Designing a minibinder for a DUF1798 family protein from Bacillaceae

Target sequence: MDKGGGAMEKELKALTKRLQQYNEQLLLIARRAREQNEEPDFFGDVKPMAEEVQAVAERWKDAASRWVRHARPKYVHERQIEAAADHMAKLCVEAFYPSVPERRIKQYSQAVAYTLALVKERLDDTSEAGKERF

Starting binder sequence: SLNLSPEELDELLRGIAALMRRGRSPDEILEKIQKKTGVDQREAARLFLKGMEWDDENPYGASYYDDDYFDQ

Computed backbone of the complex, before any changes:
Amino acid sequence: MDKGGGAMEKELKALTKRLQQYNEQLLLIARRAREQNEEPDFFGDVKPMAEEVQAVAERWKDAASRWVRHARPKYVHERQIEAAADHMAKLCVEAFYPSVPERRIKQYSQAVAYTLALVKERLDDTSEAGKERF
Amino acid sequence: SLNLSPEELDELLRGIAALMRRGRSPDEILEKIQKKTGVDQREAARLFLKGMEWDDENPYGASYYDDDYFDQ
């Protein structure tokens, strides 16, 4: 039954976009944290963000992994999906802490951005193959 | 304040990393840290962060199948 496949790809696109937005948001949080150079309020600021982002990342990982297994998109592998979700789960906490080196934050963020962009591109490819040619 | 040997601290941080890899929530991990170590919430949050940093530095050190440090 293919009708669930279209709904899954639509959900995956939405989750991918949400994670892209969180990824950008976390870079701003990281910069602010290092400008302030203070221990964050874990229960007031860190934990709520972490719970929100980790929930979306988990849903994304499940949807993306199923998509990879079913659609076999070119150059996207389950290990990349798992790594991106793991990076997001850490970024949403580590970004708040000036003690975590900014180069690690940027490295994780860049790796996540690459994988999210690749997933989005492959989703567009599978739905738009051969559509636009000059 | 926690008084652990370097080896004991390493085992604790590995245990935290393993819980993270199993997908346990921050609330669950913090509760387990407090039960195991007796530290307050603020120190538990610091140990949680150290566990993440440990996992970053030891990507093959903790696995889904490791014994649950916090259940021992």

The site on the target is mostly helical. It offers aromatic and aliphatic side chains, including Phe42, Phe43, Val93 and Tyr97, among charged ones such as Glu39, Lys47, Glu51, Lys90, Glu94 and Arg104. The 72-residue binder meets it chiefly with its second and third helices.

All structures and effects here are computed, coming from comparisons of modelled interfaces rather than from measurements. Each round alters the working design, the best binder so far, and is judged against it. Substitutions always refer to the binder.

Round 1. What does Gln41Val, in the third helix, do to the starting design?

Prediction: Computed binding goes down, and the starting design stays. Gln41 rests against target Phe43, whereas the valine variant has no reliable modelled placement. Valine is more hydrophobic, but it is shorter and cannot form side-chain hydrogen bonds, so glutamine's reach or its amide may matter.

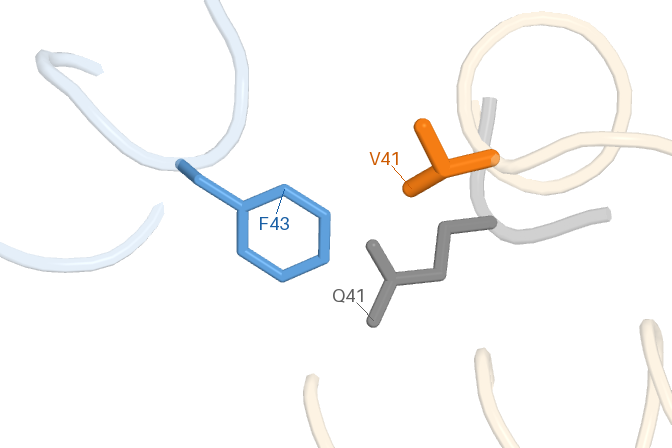
Gln41Val beside target Phe43, with the old side chain in gray, the new one in orange and target residues in blue. Only one of the repeated predictions is pictured each time, with dashes for its possible hydrogen bonds; the description keeps to bonds found in a majority of the models.

Round 2. How does Leu30Arg, in the second helix, fare?

Prediction: The substitution is predicted to be harmful and is dropped. Leu30 packs against target Phe42 and Phe43, and with arginine the complex becomes uncertain. A long, charged side chain probably suits these rings less well than a compact hydrocarbon does.

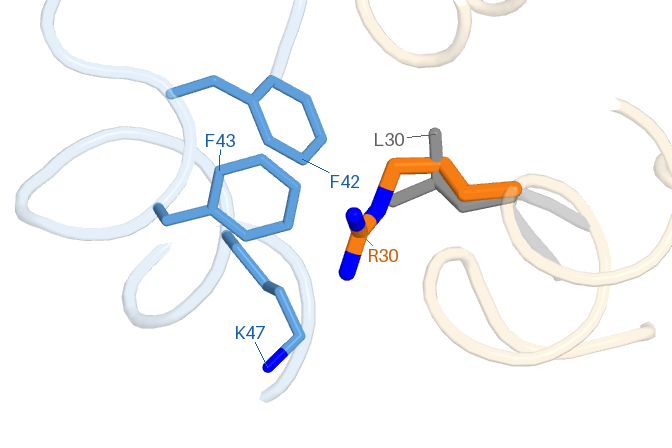
Leu30Arg, overlaid on the working design's pose, with target Phe42, Phe43 and Lys47.

Round 3. What follows from Ala45Ser, in the third helix?

Prediction: A weaker binder is expected, so alanine stays. Its methyl group touches target Phe42, while the serine variant cannot be placed with confidence. Serine adds a polar hydroxyl beside the ring and favors helices less, either of which could contribute.

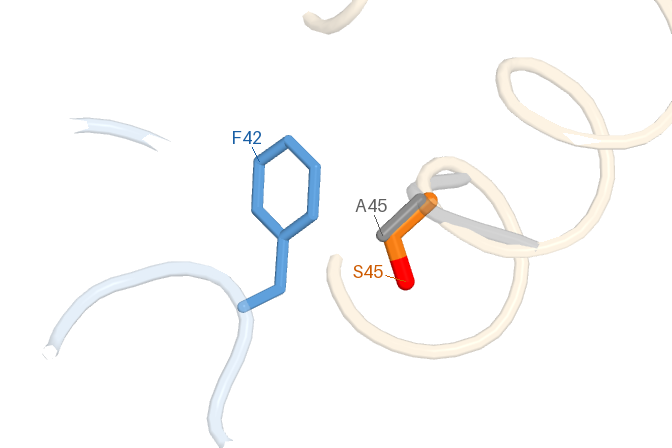
Ala45Ser, overlaid on the working design's pose, with target Phe42.

Round 4. What is the effect of Phe48Arg, one turn further along?

Prediction: Computed binding falls, and the change is discarded. Binder Phe48 lies against target Phe42, and no dependable arrangement emerges once it becomes arginine. The likely cost is trading a nonpolar contact for a charge that needs water or a partner.

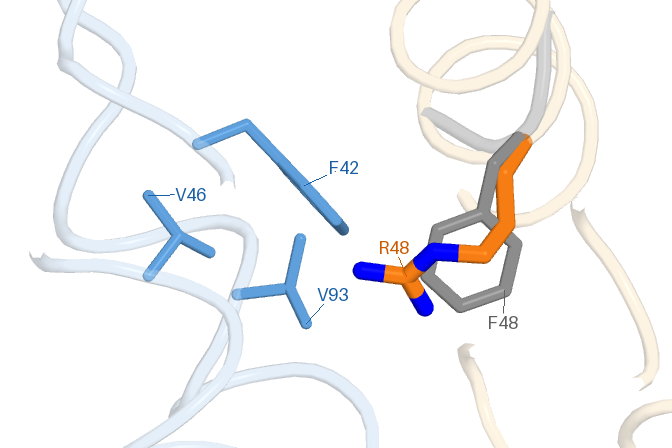
Phe48Arg, overlaid on the working design's pose, with target Phe42, Val46 and Val93.

Round 5. How does Leu49Ala, in the same helix, compare?

Prediction: This is predicted to be harmful, and leucine is retained. Leu49 packs against target Tyr97, but the alanine variant's position on the target is unresolved. A lone methyl group may be too small to fill the space beside the tyrosine.

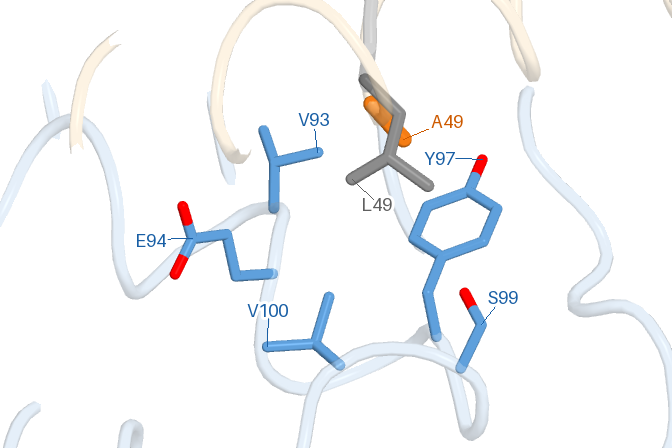
Leu49Ala with target Val93, Glu94, Tyr97, Ser99 and Val100.

Round 6. What happens when Gln41His and Glu53Asp, both in the third helix, come together?

Prediction: The variant is expected to be a weaker binder and is set aside. Gln41 contacts target Phe43, while binder Glu53 only grazes target Glu94, Ser99 and Val100. Histidine stiffens one side chain and aspartate shortens the other, and the resulting complex is poorly defined. Neither substitution can be blamed individually.

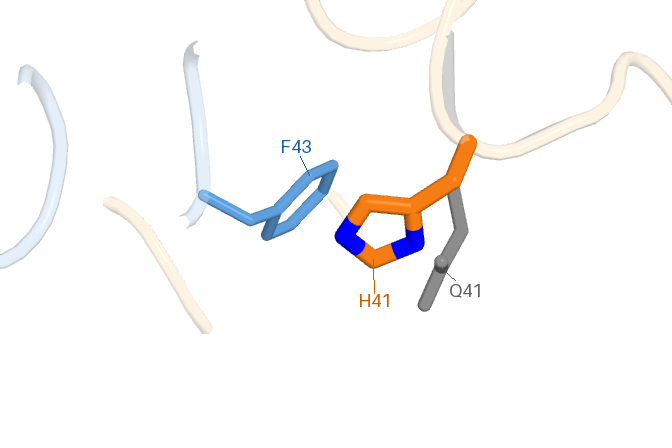
Gln41His, overlaid on the working design's pose, with target Phe43.

Round 7. What does Asp27Gln do near the start of the second helix?

Prediction: Computed binding goes down, so aspartate remains. Asp27 packs against target Lys47 and forms a salt bridge with it, while sitting near the like-charged target Glu51. Neutral glutamine can neither form that bridge nor suffer that repulsion, and the variant finds no convincing placement. The attraction to the lysine seems to count for more.

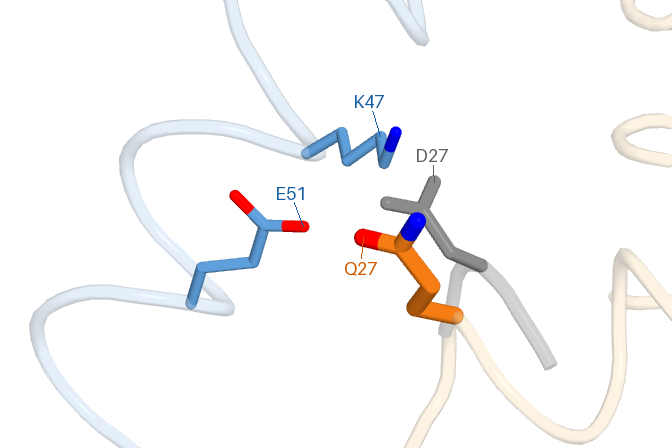
Asp27Gln with target Lys47 and Glu51.

Round 8. How does Gln41Val fare alongside Asp56Leu, also in the third helix?

Prediction: The pair is predicted to be harmful and is not kept. Besides replacing the glutamine at target Phe43, it removes an aspartate that forms salt bridges with target Lys90 and Arg104 and a hydrogen bond with Tyr108, near the acidic Glu94. Leucine cannot make those bonds, and the modelled complex is again uncertain. However, Gln41Val is unfavorable by itself, so the cost of Asp56Leu is unknown.

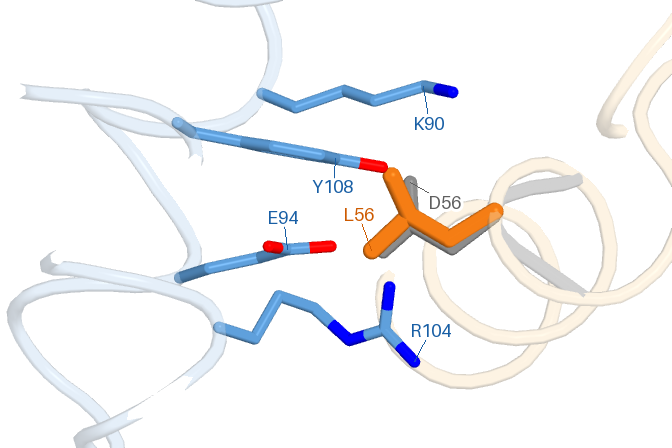
Asp56Leu, overlaid on the working design's pose, with target Lys90, Glu94, Arg104 and Tyr108.

Round 9. What comes of Gln34Met, in the second helix?

Prediction: Computed binding goes up sharply, and this variant becomes the working design. Gln34 has no persistent contact with the target, whereas Met34 packs against target Phe43. Methionine's flexible, nonpolar chain plausibly settles against the ring more readily than an amide does.

Other contacts shift too. Binder Pro26 reaches target Val93, binder Glu31 meets target Phe43, and binder Gln41 hydrogen-bonds to the backbone of target Phe42. Binder Ala45 leaves that phenylalanine, while binder Asp56 moves away from target Glu94 and stops packing on Arg104, though their salt bridge persists.

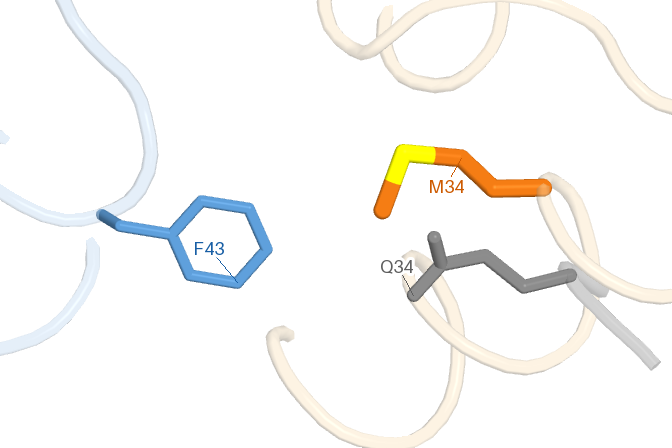
Gln34Met with target Phe43.

Round 10. What is the effect of Leu30Phe, in the second helix?

Prediction: A weaker binder is expected, and Leu30 stays. Phenylalanine touches target Phe42 and Phe43 just as leucine does, but the salt bridge between binder Arg46 and target Glu39 disappears. The local contacts do not explain the decline, though the larger ring may nudge the binder out of position.

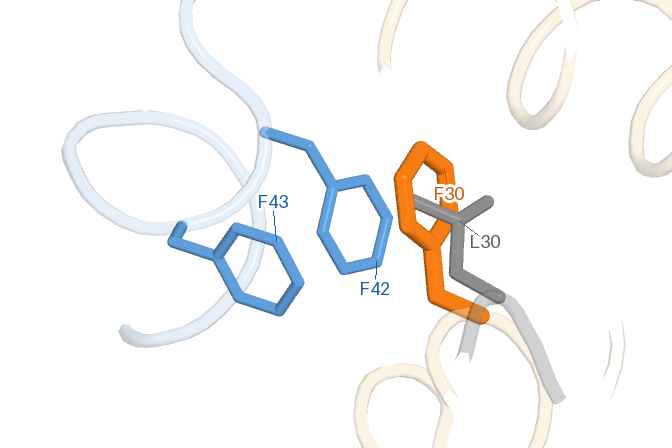
Leu30Phe with target Phe42 and Phe43.

Round 11. How do Asp27Glu and Glu31Leu, a helical turn apart, fare together?

Prediction: The pair is predicted to be helpful, and both substitutions join Met34 in the working design. Glu27 keeps aspartate's packing on target Phe43 and Lys47 and its salt bridge to the lysine. It remains near the charge of target Glu51, but now hydrogen-bonds to that residue through its own backbone. Leu31 touches target Phe43 as glutamate did, with a nonpolar side chain that probably suits the ring better.

Nearby, the backbone of binder Gly23 gains a hydrogen bond to target Gln54, and binder Pro26 packs against target Glu51. The credit cannot be divided between the substitutions.

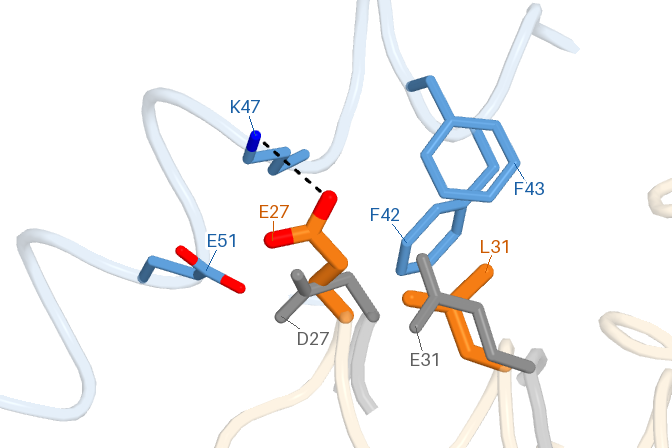
Asp27Glu and Glu31Leu with target Phe42, Phe43, Lys47 and Glu51.

Round 12. What do Glu43Asp and Phe48Leu, both in the third helix, do?

Prediction: Together they are predicted to be harmless but bring no gain, so neither is adopted. Binder position 43 has no lasting target contact with either acid. Binder Phe48 packs against target Phe42 and Val93, which the smaller leucine only brushes. The Gly23 hydrogen bond is lost, as are the contacts of binder Pro26 with target Ala50 and Glu51. Set beside the arginine result, this suggests that nonpolar character matters more at position 48 than a ring does.

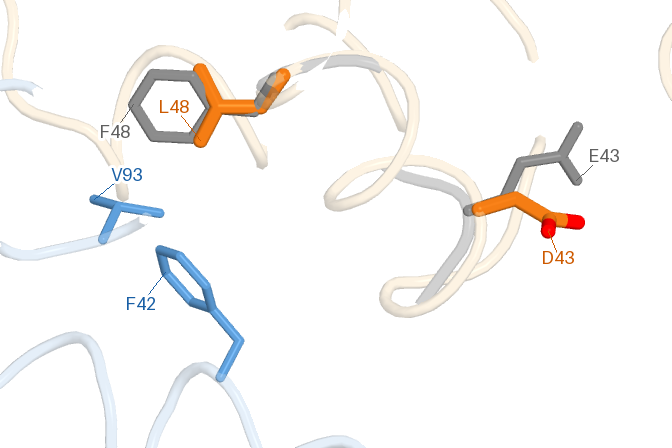
Phe48Leu and Glu43Asp with target Phe42 and Val93.

Round 13. How does Leu30Val, in the second helix, compare?

Prediction: Computed binding stays about level, and the working design keeps leucine. Valine preserves the packing on target Phe42 and Phe43, although binder Gly23 loses its bond to target Gln54. Since arginine and phenylalanine both fare worse, this position appears to prefer a modest aliphatic side chain.

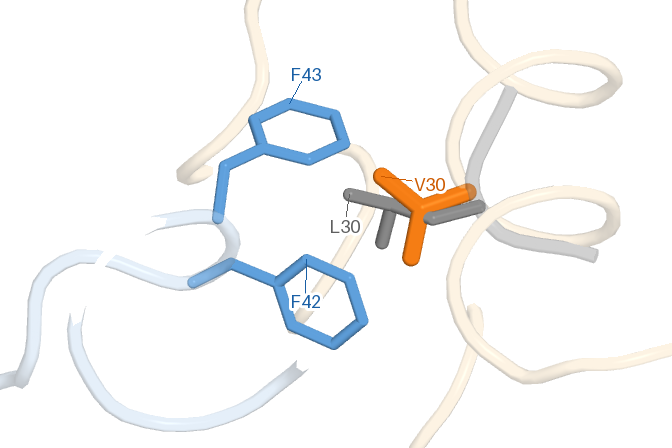
Leu30Val with target Phe42 and Phe43.

Round 14. What follows from Pro26Trp with Glu27Asp, near the start of the second helix?

Prediction: The variant is expected to be a much weaker binder and is dropped. Pro26 sits against target Ala50, Glu51, Gln54 and Val93, and tryptophan extends that contact to Phe42 and Cys92. Asp27 retains the salt bridge to target Lys47, but loses the packing on Phe43 and the backbone bond to Glu51. The hydrogen bonds from binder Gly23 and Gln41 vanish, and binder Leu31 leaves target Phe43.

Touching more residues does not ensure a better fit. The bulky tryptophan may wedge the helix away from the target, though its effect is not separated from that of Glu27Asp.

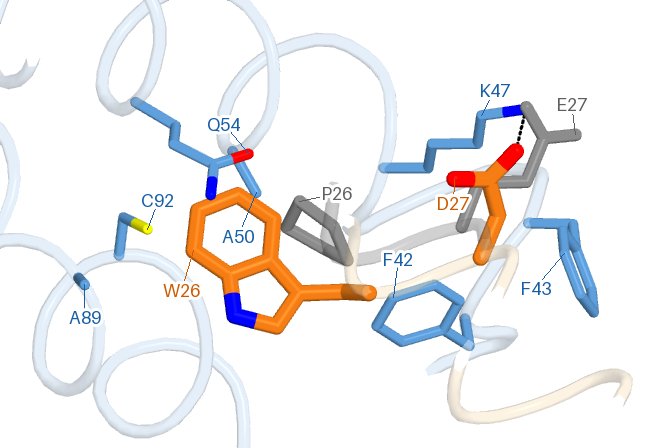
Pro26Trp and Glu27Asp with target Phe42, Phe43, Lys47, Ala50, Gln54, Ala89 and Cys92.

Round 15. What happens with Met52Phe and Asp56Glu, in the third helix?

Prediction: Computed binding goes down, and neither is carried forward. Like methionine, Phe52 packs against target Lys90, Val93 and Glu94. Glu56 keeps the salt bridges to target Lys90 and Arg104 and the hydrogen bond to Tyr108, but no longer packs on the lysine, and its like-charged target neighbor is now Glu94 instead of Asp86.

Further away, the backbone bonds from binder Gly23 and Glu27 are lost, along with the contact between binder Pro26 and target Glu51. Either larger side chain could be shifting the binder.

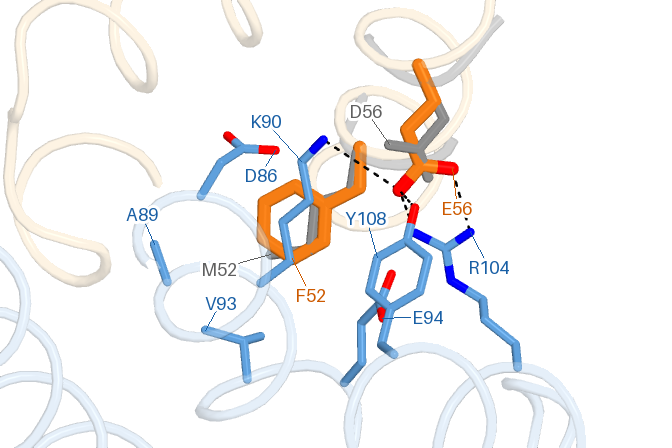
Met52Phe and Asp56Glu with target Asp86, Ala89, Lys90, Val93, Glu94, Arg104 and Tyr108.

Round 16. What is the effect of Leu49Phe, in the third helix?

Prediction: This is predicted to be very harmful, so leucine stays. Leu49 nestles among target Glu94, Tyr97 and Val100, whereas the phenylalanine variant cannot be positioned reliably. Alanine is also unfavorable here, which suggests a space matched to leucine's size and shape.

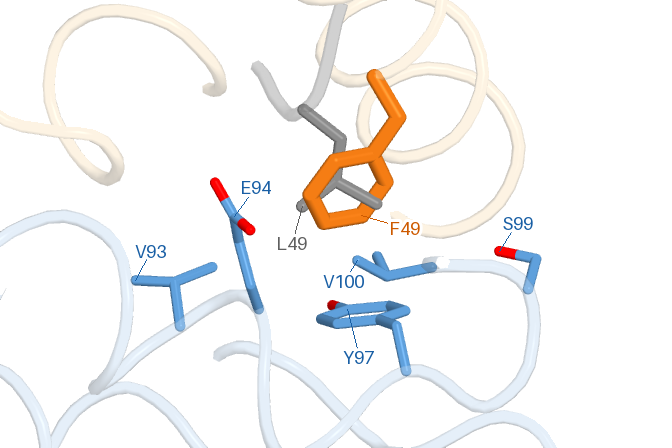
Leu49Phe with target Val93, Glu94, Tyr97, Ser99 and Val100.

The best design overall comes from round 11 and carries Asp27Glu, Glu31Leu and Gln34Met. Its interface is modelled with confidence, and it is expected to be a much stronger binder than the starting design.

Final binder sequence: SLNLSPEELDELLRGIAALMRRGRSPEEILLKIMKKTGVDQREAARLFLKGMEWDDENPYGASYYDDDYFDQ

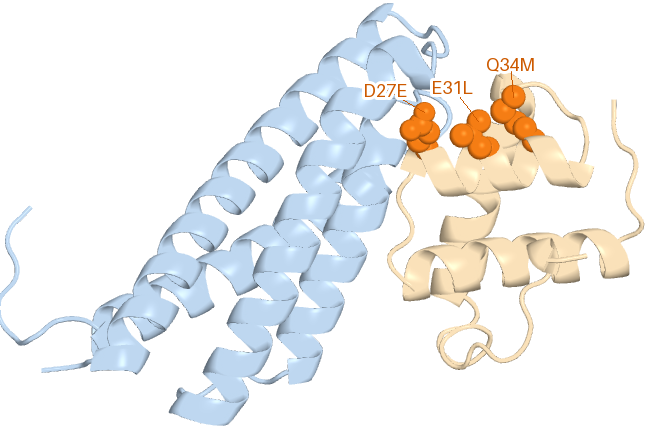
The final complex, with the target in pale blue, the binder in pale orange and side chains that differ from the start as orange spheres.

Against this target, the predictions favor nonpolar cover for its Phe42 and Phe43. On the binder, that means methionine at 34, the clearest gain, with leucine or valine at 30 and a hydrophobic residue at 48. Leucine at 31 is favored together with glutamate at 27, whose charge pairs with target Lys47. The predictions also favor keeping binder Gln41 beside the phenylalanines, and Ala45 and Leu49 against target Tyr97.

Less directly tested support comes from binder Pro26 and Met52 on target Val93, Arg42 and Arg46 opposite target Glu39, and Asp55 and Asp56 at target Lys90, with Asp56 also reaching Arg104 and Tyr108.

The predictions disfavor arginine at binder positions 30 and 48, valine at 41, serine at 45, neutral glutamine at 27 and alanine at 49. They also weigh against added aromatic bulk at 30 and 49, and possibly at 26 and 52, where it is tried only alongside another substitution.